User: The target is an RNA ligase/cyclic nucleotide phosphodiesterase family protein from Saponaria officinalis.

Target sequence: MTTNDAEKYAPFAIWGIPSENVKDRIEIINRALREEFGGPKLDPHLTVVGMTSLTRADALKRFNAACQGLKAYPAHTKGVSIGSSFWQCVYVLLDTNPEVMETSAHCRKHFGYTSDMDTPYMPHMSLLYANLTNEEKQKALEKANALDDQFGDLGFTIDRLELWITDANETLSSWEKVDEFHLQKHCH

Starting antibody Fv, numbered sequentially along each chain: VH: QVQLVESGGGVVQPGRSLRLSCAASGFTLSDYSMHWVRQAPGKGLEWVAVIRKREGKKYYTDSVKGRFTISRDNSKNTLYLQMNTLRAEDTAVYYCARRVYYPLFDNVYSMDVWGKGTTVTVSS VL: DIQMTQSPSSLSASVGDRVTITCRASQSVNFALNWYQQKPGKAPKLLIYAALFLESGVPSRFSGSGSGTDFTLTISSLQPEDFATYYCQQSFTARYTFGGGTKVEIK

Computed backbone of the complex, before any changes:
């Protein structure tokens, strides 16, 4: 017997989860920005693989295969920026160090992507999802930097990946965590 | 205002060459991957070529490979299609189009701005 | 190359009708599927991007659904200005491909 969810295609993504202190700092910034500019509450994350149409069974199989042998890896923030869409409104960039870039490429390969993709991976963590004018985005950028002036230059570790359903509904109400995998730390 | 305007179409004999131009205004052409799409009389759309933003990498549909060259001149904000060894089946309206990327996804693009088209007729 | 099979090739419908057009890819394109409208003598116009999203300025009677290999464009209540040919197009690979088109005629 298969369940409706097991055979049904859904939009799956792989998230890298920042350490708890970084999650807390993102939550503080996000709350303050939402109070002034609106937008839904977000769960702090780095997108490692974007929305991919898979069945639940296939997504779980691919996720677990991708995670085998992966190690926890360093990341470093590289300034707060603003973008041009609801999904990239206010965010912190990450350095494109080899571990960040190679982990994403490795996971994308397991999810069926080829190496000839035109647009390079831009690692980042969202601080606000909203539909803002350019003037509002500039104010939000200034507020984010004022709230945490060191957040744009911070080292941390990604030691957990999560599998999510990430339907593009702007309320985020259909977003659902499906699985997680704790990455191995480096041996002494 | 974002706009694309093609030119350089005309009537030519088989085996001859023609160069199409696509002038961009309201945006910087080198910030985008750019495409040519054609449509033969009474037929559907056929993708012809792309020049990518990154590294200027070029791809072509098989029927034009080795005969057509996509290029751009960033100082003139203009895209080109050099069409050599023209054949009757190259008769079409040729459109240039701008490509945009959708960052919620890893590999999703569309062509959001199209030119008006320029007509190429290859006949004896 | 990825083949895009569009159906029907043409249809006739009355103003107010619900119209459904389908597109099937020969292999998965995930969400990299777009819909374009082309009116006679005009350039194509983007309607739906990423299978699901309405382009700015497009009437809300248009919608897209599907992912992977099977996609649908729906016009919930057909209007006289919707007389056009509709094309699906995949952007998953470097070499884009279009469906054969669906001509919508108003009775």

Expert: All structures and binding outcomes here are computed from modeled complexes, not measured.

User: With H: and L: marking the binder's heavy and light chains, and target residues unprefixed, does L:p.Asn30Tyr plus L:p.Phe92Tyr weaken or strengthen the association?

Expert: It is predicted to weaken it. Position 92 still meets Tyr113. In CDR-L1, L:Tyr30 keeps the contact with Thr52 but loses asparagine's hydrogen bond to the Ser53 backbone, a plausible cost, though neither substitution is isolated.

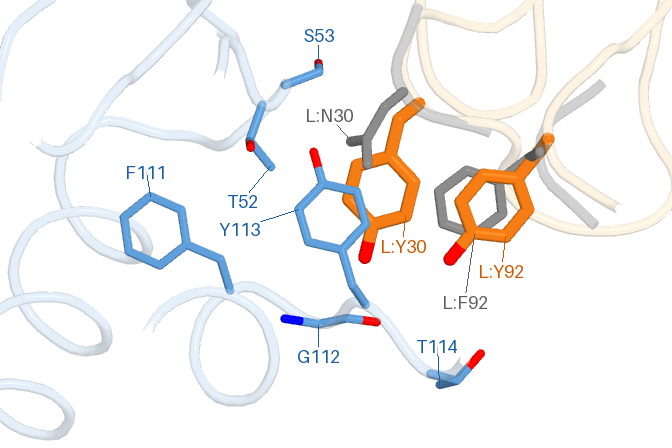
L:p.Asn30Tyr and L:p.Phe92Tyr near Thr52, Ser53 and Tyr113, with old side chains gray, new ones orange and target residues blue. Dashes in these pictures mark polar contacts in a single prediction; the discussion ignores those that don't recur across predictions.

User: Up, down or flat: how does H:p.Ser33Glu with H:p.Asp106Gly affect binding?

Expert: Down, in the prediction. In CDR-H1, serine's hydrogen bond to Asp118 gives way to a like charge, probably repulsive. In CDR-H3, glycine gives up aspartate's hydrogen bond to the Gly50 backbone and its contacts with Arg108 and Tyr113. The binder also repositions.

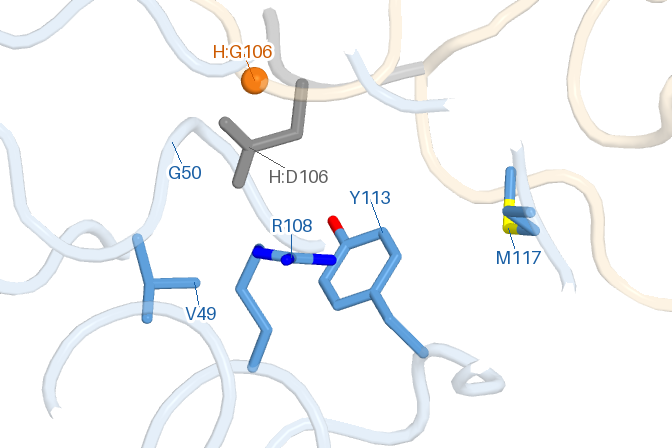
H:p.Asp106Gly beside Gly50, Arg108 and Tyr113.

User: Does H:p.Asn107Ser bind better or worse than the working design?

Expert: Worse, as modeled. This CDR-H3 asparagine rests against Tyr113 and Met117, whereas the shorter serine reaches only Tyr113. So small a change may not be the whole explanation.

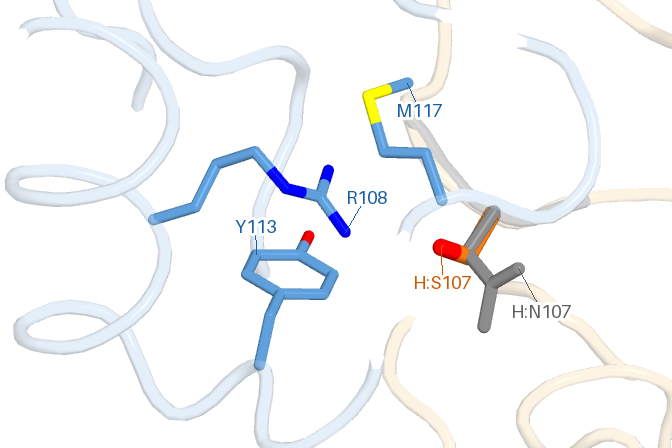
H:p.Asn107Ser with Arg108, Tyr113 and Met117.

User: Would you keep or drop H:p.Phe105Leu?

Expert: Drop it; predicted binding suffers. Leucine still touches Met51, but neighboring H:Leu104 loses Met51 and Ala168, and H:Tyr109 loses a hydrogen bond to Thr119. The phenyl ring may brace CDR-H3 for these contacts.

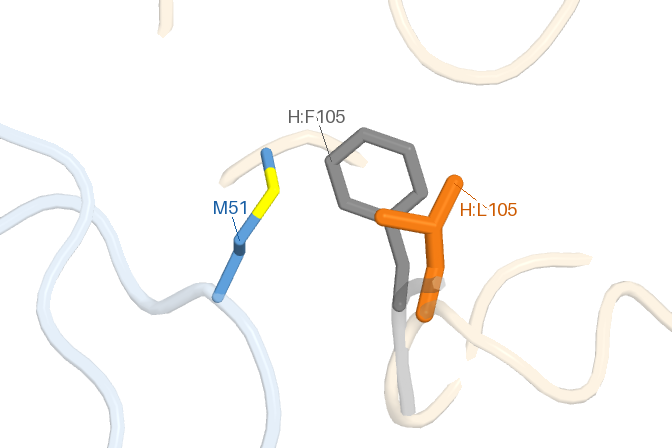
H:p.Phe105Leu next to Met51.

User: How would H:p.Leu104Val change the interaction?

Expert: It is expected to weaken it. Leucine nestles among Met51, Trp87 and Ala168, while valine retains only Trp87. It is probably too short to span this hydrophobic patch.

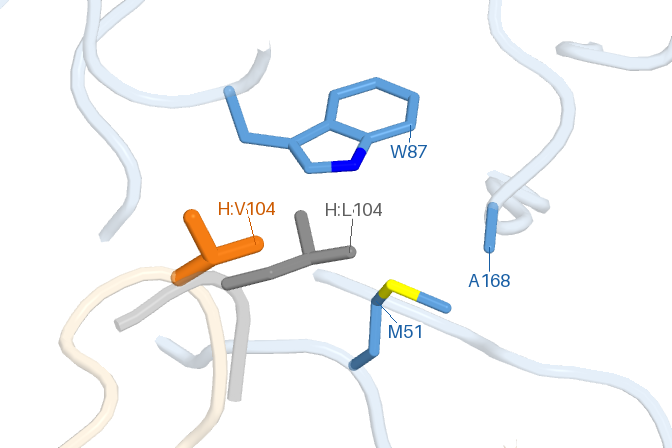
H:p.Leu104Val among Met51, Trp87 and Ala168.

User: Does L:p.Phe53Met leave binding unchanged?

Expert: Yes, predicted binding is about the same. Both side chains lie against Ala168, so this CDR-L2 contact apparently needs no ring. The starting sequence remains the working design.

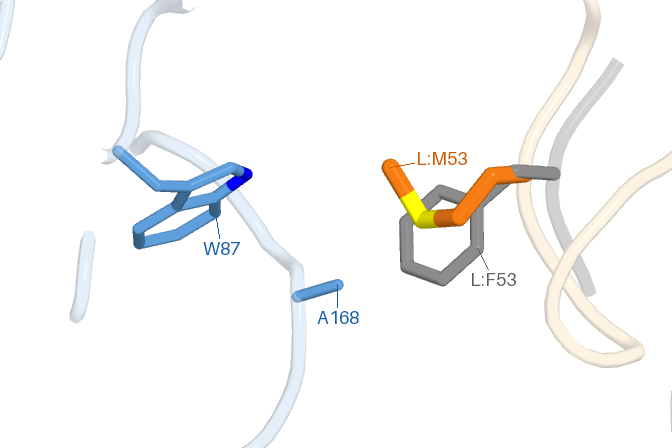
L:p.Phe53Met near Trp87 and Ala168.

User: Does H:p.Arg54Gly weaken or strengthen the association?

Expert: It weakens it in the model. This CDR-H2 arginine hydrogen-bonds to the backbone of Met117 and Asp118 and leans on Pro120. Glycine makes no lasting contact, which likely loosens the hold on that target loop.

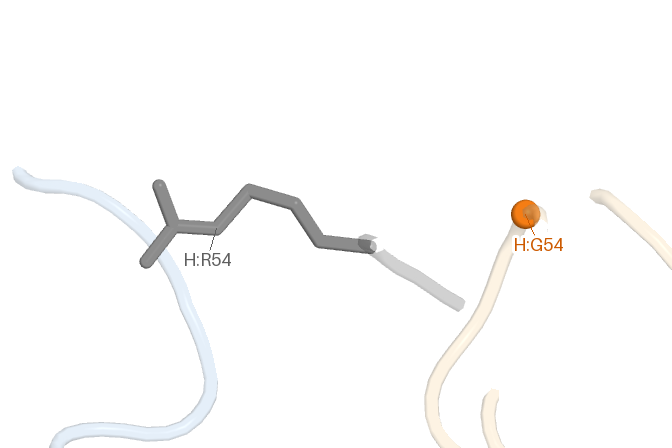
H:p.Arg54Gly, with the old binder overlaid on the new pose and no target residue near enough to draw.

User: Up, down or flat for L:p.Phe31Leu?

Expert: Predicted binding goes up, making this the working design. In CDR-L1, leucine keeps Met51 and Ser53 but releases Pro11 and Thr52. Meanwhile, H:Arg99 gains a hydrogen bond to Thr119, and H:Leu104 pairs its backbone with that of Met51. The smaller side chain may let CDR-H3 settle better.

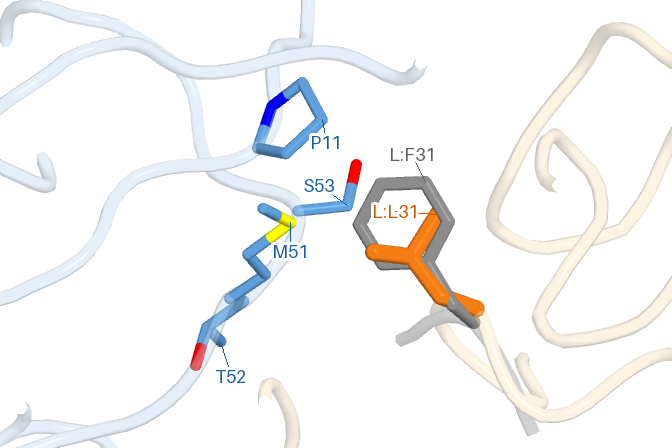
L:p.Phe31Leu with Pro11, Met51, Thr52 and Ser53.

User: Is H:p.Phe105Gln with H:p.Asp106Tyr better or worse than the working design?

Expert: Far worse, by prediction. The original residues engage Met51, Gly50, Arg108 and Tyr113. The candidate cannot be placed reliably on the target, so its contacts offer no explanation.

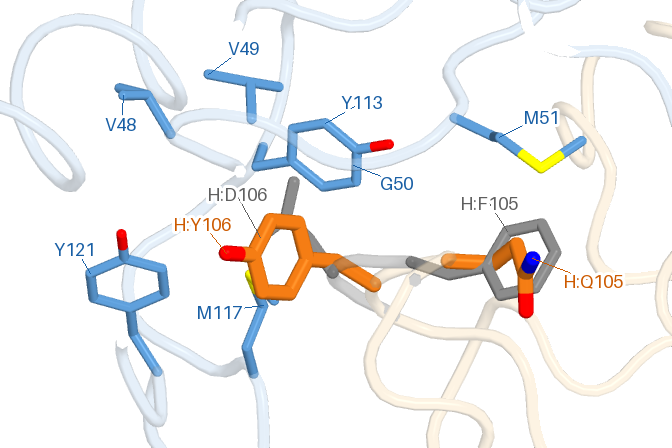
H:p.Phe105Gln and H:p.Asp106Tyr near Gly50, Met51 and Tyr113.

User: Keep or drop H:p.Leu104Phe with L:p.Phe53Tyr?

Expert: Drop it; modeled binding suffers badly. H:Phe104 extends beyond Met51 and Trp87 to Asp167, Ala168 and Trp175. L:Tyr53 hydrogen-bonds to the Ala168 backbone but loses Met51, Trp87 and Asp167, which L:Phe53 reaches in the working design. The binder shifts, perhaps because the rings crowd the same patch.

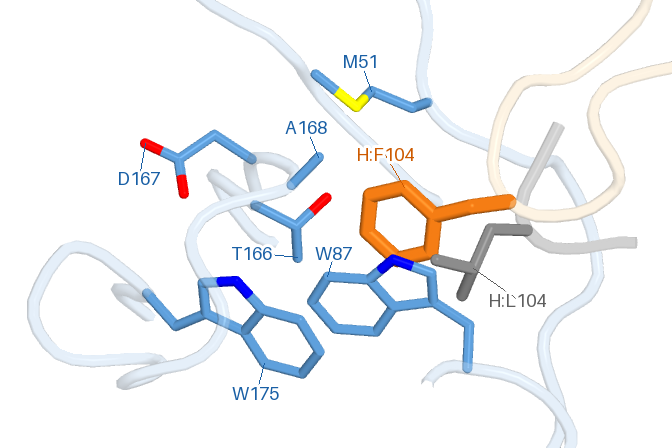
H:p.Leu104Phe among Met51, Trp87, Ala168 and Trp175.

User: How would H:p.Ser33Tyr with L:p.Tyr49Trp change the interaction?

Expert: The prediction suggests it wouldn't. H:Ser33 now only grazes Asp118, whereas tyrosine lies against it and hydrogen-bonds to its backbone. Framework position 49 swaps a faint contact with Trp87 for one with Ala168. The binder moves and its light chain loses touch with Met51, possibly offsetting the gain. The working design stands.

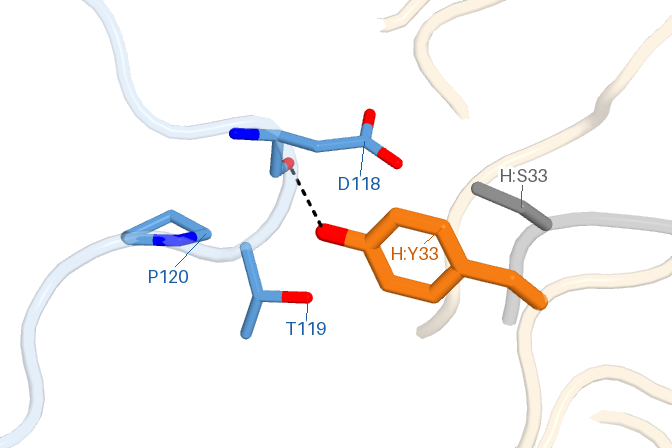
H:p.Ser33Tyr beside Asp118, Thr119 and Pro120.

User: Does H:p.Asp106Met with L:p.Phe53Val leave binding unchanged?

Expert: No, predicted binding goes up, and both carry into the working design. Methionine trades aspartate's hydrogen bond to Gly50 for a backbone pairing with Met51, and lies along Val49, Gly50, Arg108 and Tyr113. A flexible nonpolar chain may suit this surface better than a charge. L:Val53 keeps only Ala168, which H:Leu104 now reaches again. Credit cannot be split between the substitutions.

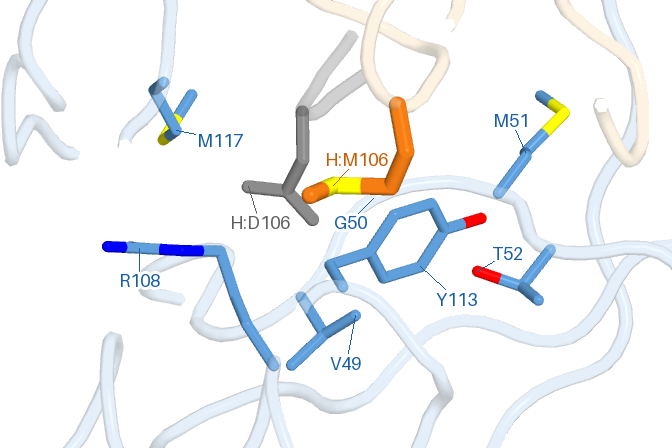
H:p.Asp106Met with Val49, Gly50, Met51, Arg108 and Tyr113.

User: Does H:p.Asn107Asp weaken or strengthen the association?

Expert: Neither, as computed, so asparagine stays. Here it only brushes Tyr113, and aspartate only brushes Met117 and Asp118. The position seems peripheral in this design.

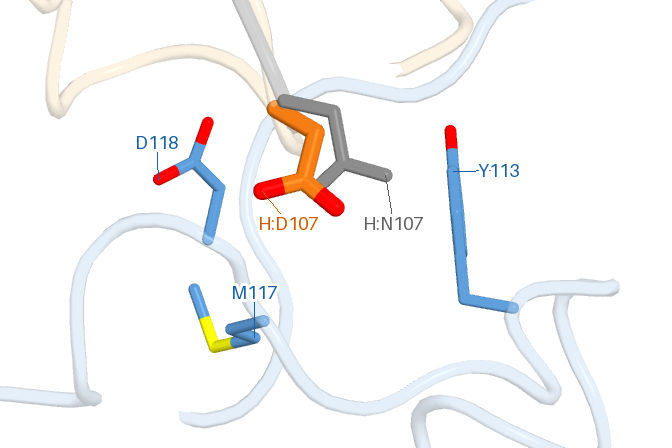
H:p.Asn107Asp near Tyr113, Met117 and Asp118.

User: Up, down or flat for H:p.Tyr109Arg with L:p.Asn30Val?

Expert: Sharply down, in the model. In CDR-H3, arginine forms a salt bridge with Asp118 and still hydrogen-bonds to Thr119, but loses tyrosine's snug fit and its bond to that residue's backbone. Valine cannot make asparagine's hydrogen bond to the Ser53 backbone. The binder shifts, and L:Ser67 also releases Ser53. The new salt bridge apparently cannot offset these losses.

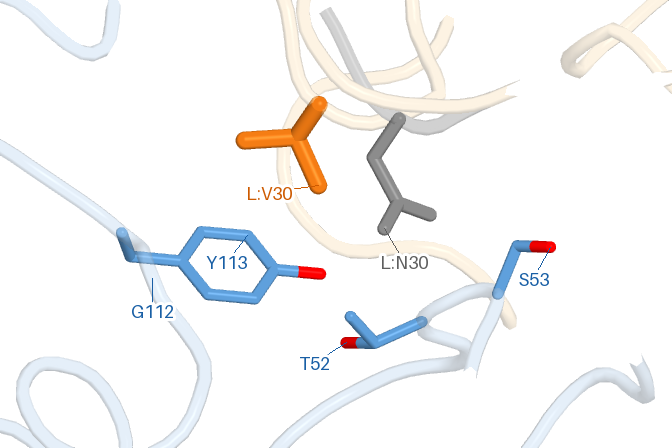
L:p.Asn30Val with Thr52, Ser53 and Tyr113.

User: Does H:p.Leu104Phe with H:p.Phe105Tyr bind better or worse than the working design?

Expert: Predicted binding is far worse. H:Phe104 keeps leucine's contacts and adds Asp167 and Trp175, while H:Tyr105 still meets Met51, so the contacts don't explain the fall. Both candidates with H:Phe104 fare badly, hinting at excess bulk, but each carries another substitution.

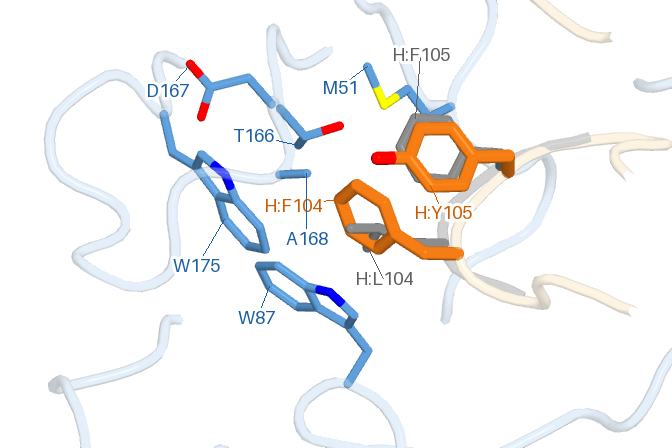
H:p.Leu104Phe and H:p.Phe105Tyr near Met51, Trp87 and Trp175.

User: Keep or drop H:p.Leu104Val with H:p.Met106Phe?

Expert: Drop it; expected binding falls steeply. Valine again loses its side-chain reach to Met51 and Ala168. H:Phe106 holds Arg108 and Tyr113 and gains Met117, but leaves Val49 and Gly50. Both backbone bonds to Met51 survive as the binder moves, which points to poorer side-chain fit.

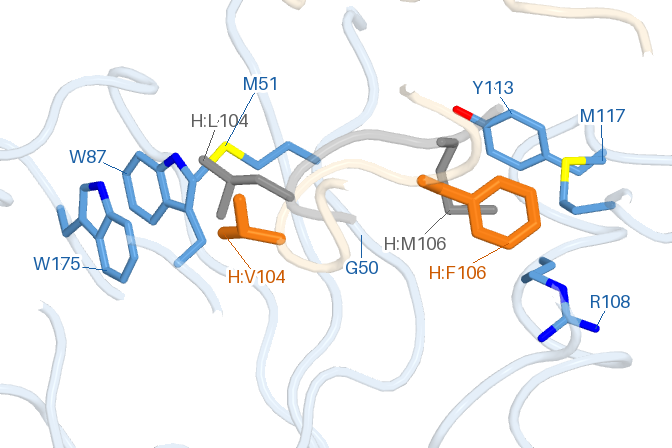
H:p.Leu104Val and H:p.Met106Phe around Met51, Trp87, Arg108 and Tyr113.

User: Which design is best overall, and what does this target want?

Expert: The best carries L:p.Phe31Leu, H:p.Asp106Met and L:p.Phe53Val. It has a confidently modeled interface and is predicted to bind better than the start.

Final sequence: VH: QVQLVESGGGVVQPGRSLRLSCAASGFTLSDYSMHWVRQAPGKGLEWVAVIRKREGKKYYTDSVKGRFTISRDNSKNTLYLQMNTLRAEDTAVYYCARRVYYPLFMNVYSMDVWGKGTTVTVSS VL: DIQMTQSPSSLSASVGDRVTITCRASQSVNLALNWYQQKPGKAPKLLIYAALVLESGVPSRFSGSGSGTDFTLTISSLQPEDFATYYCQQSFTARYTFGGGTKVEIK

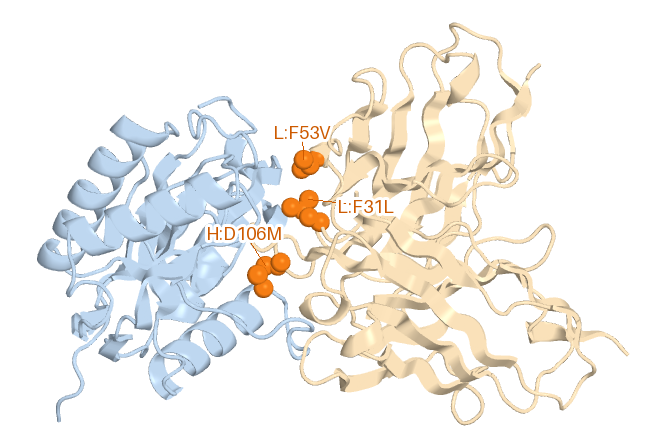
The whole final complex, with the target pale blue, the binder pale orange and changed side chains as orange spheres.

The predictions favor a nonpolar CDR-H3 tip that pairs its backbone with Met51: H:Leu104 spanning Met51, Trp87 and Ala168, H:Phe105 against Met51, and flexible H:Met106 lying between Val49 and Tyr113.

Around Asp118 and Thr119, they favor positive charges and hydrogen-bond donors, supplied by H:Arg52, H:Arg99 and H:Tyr109. H:Arg54 is worth retaining too, although its contacts are evident in the starting model rather than the final one. On the light chain, L:Asn30 and L:Ser67 hydrogen-bond to Ser53, leucine is preferred to phenylalanine at position 31, and a small nonpolar residue suffices at 53.

The predictions argue against shortening H:Leu104, H:Phe105 or H:Asn107. Less directly, since these substitutions come in pairs, they disfavor rings at heavy positions 104 and 106, an acid at heavy position 33 facing Asp118, and replacing the hydrogen-bonding side chains of L:Asn30 or H:Tyr109.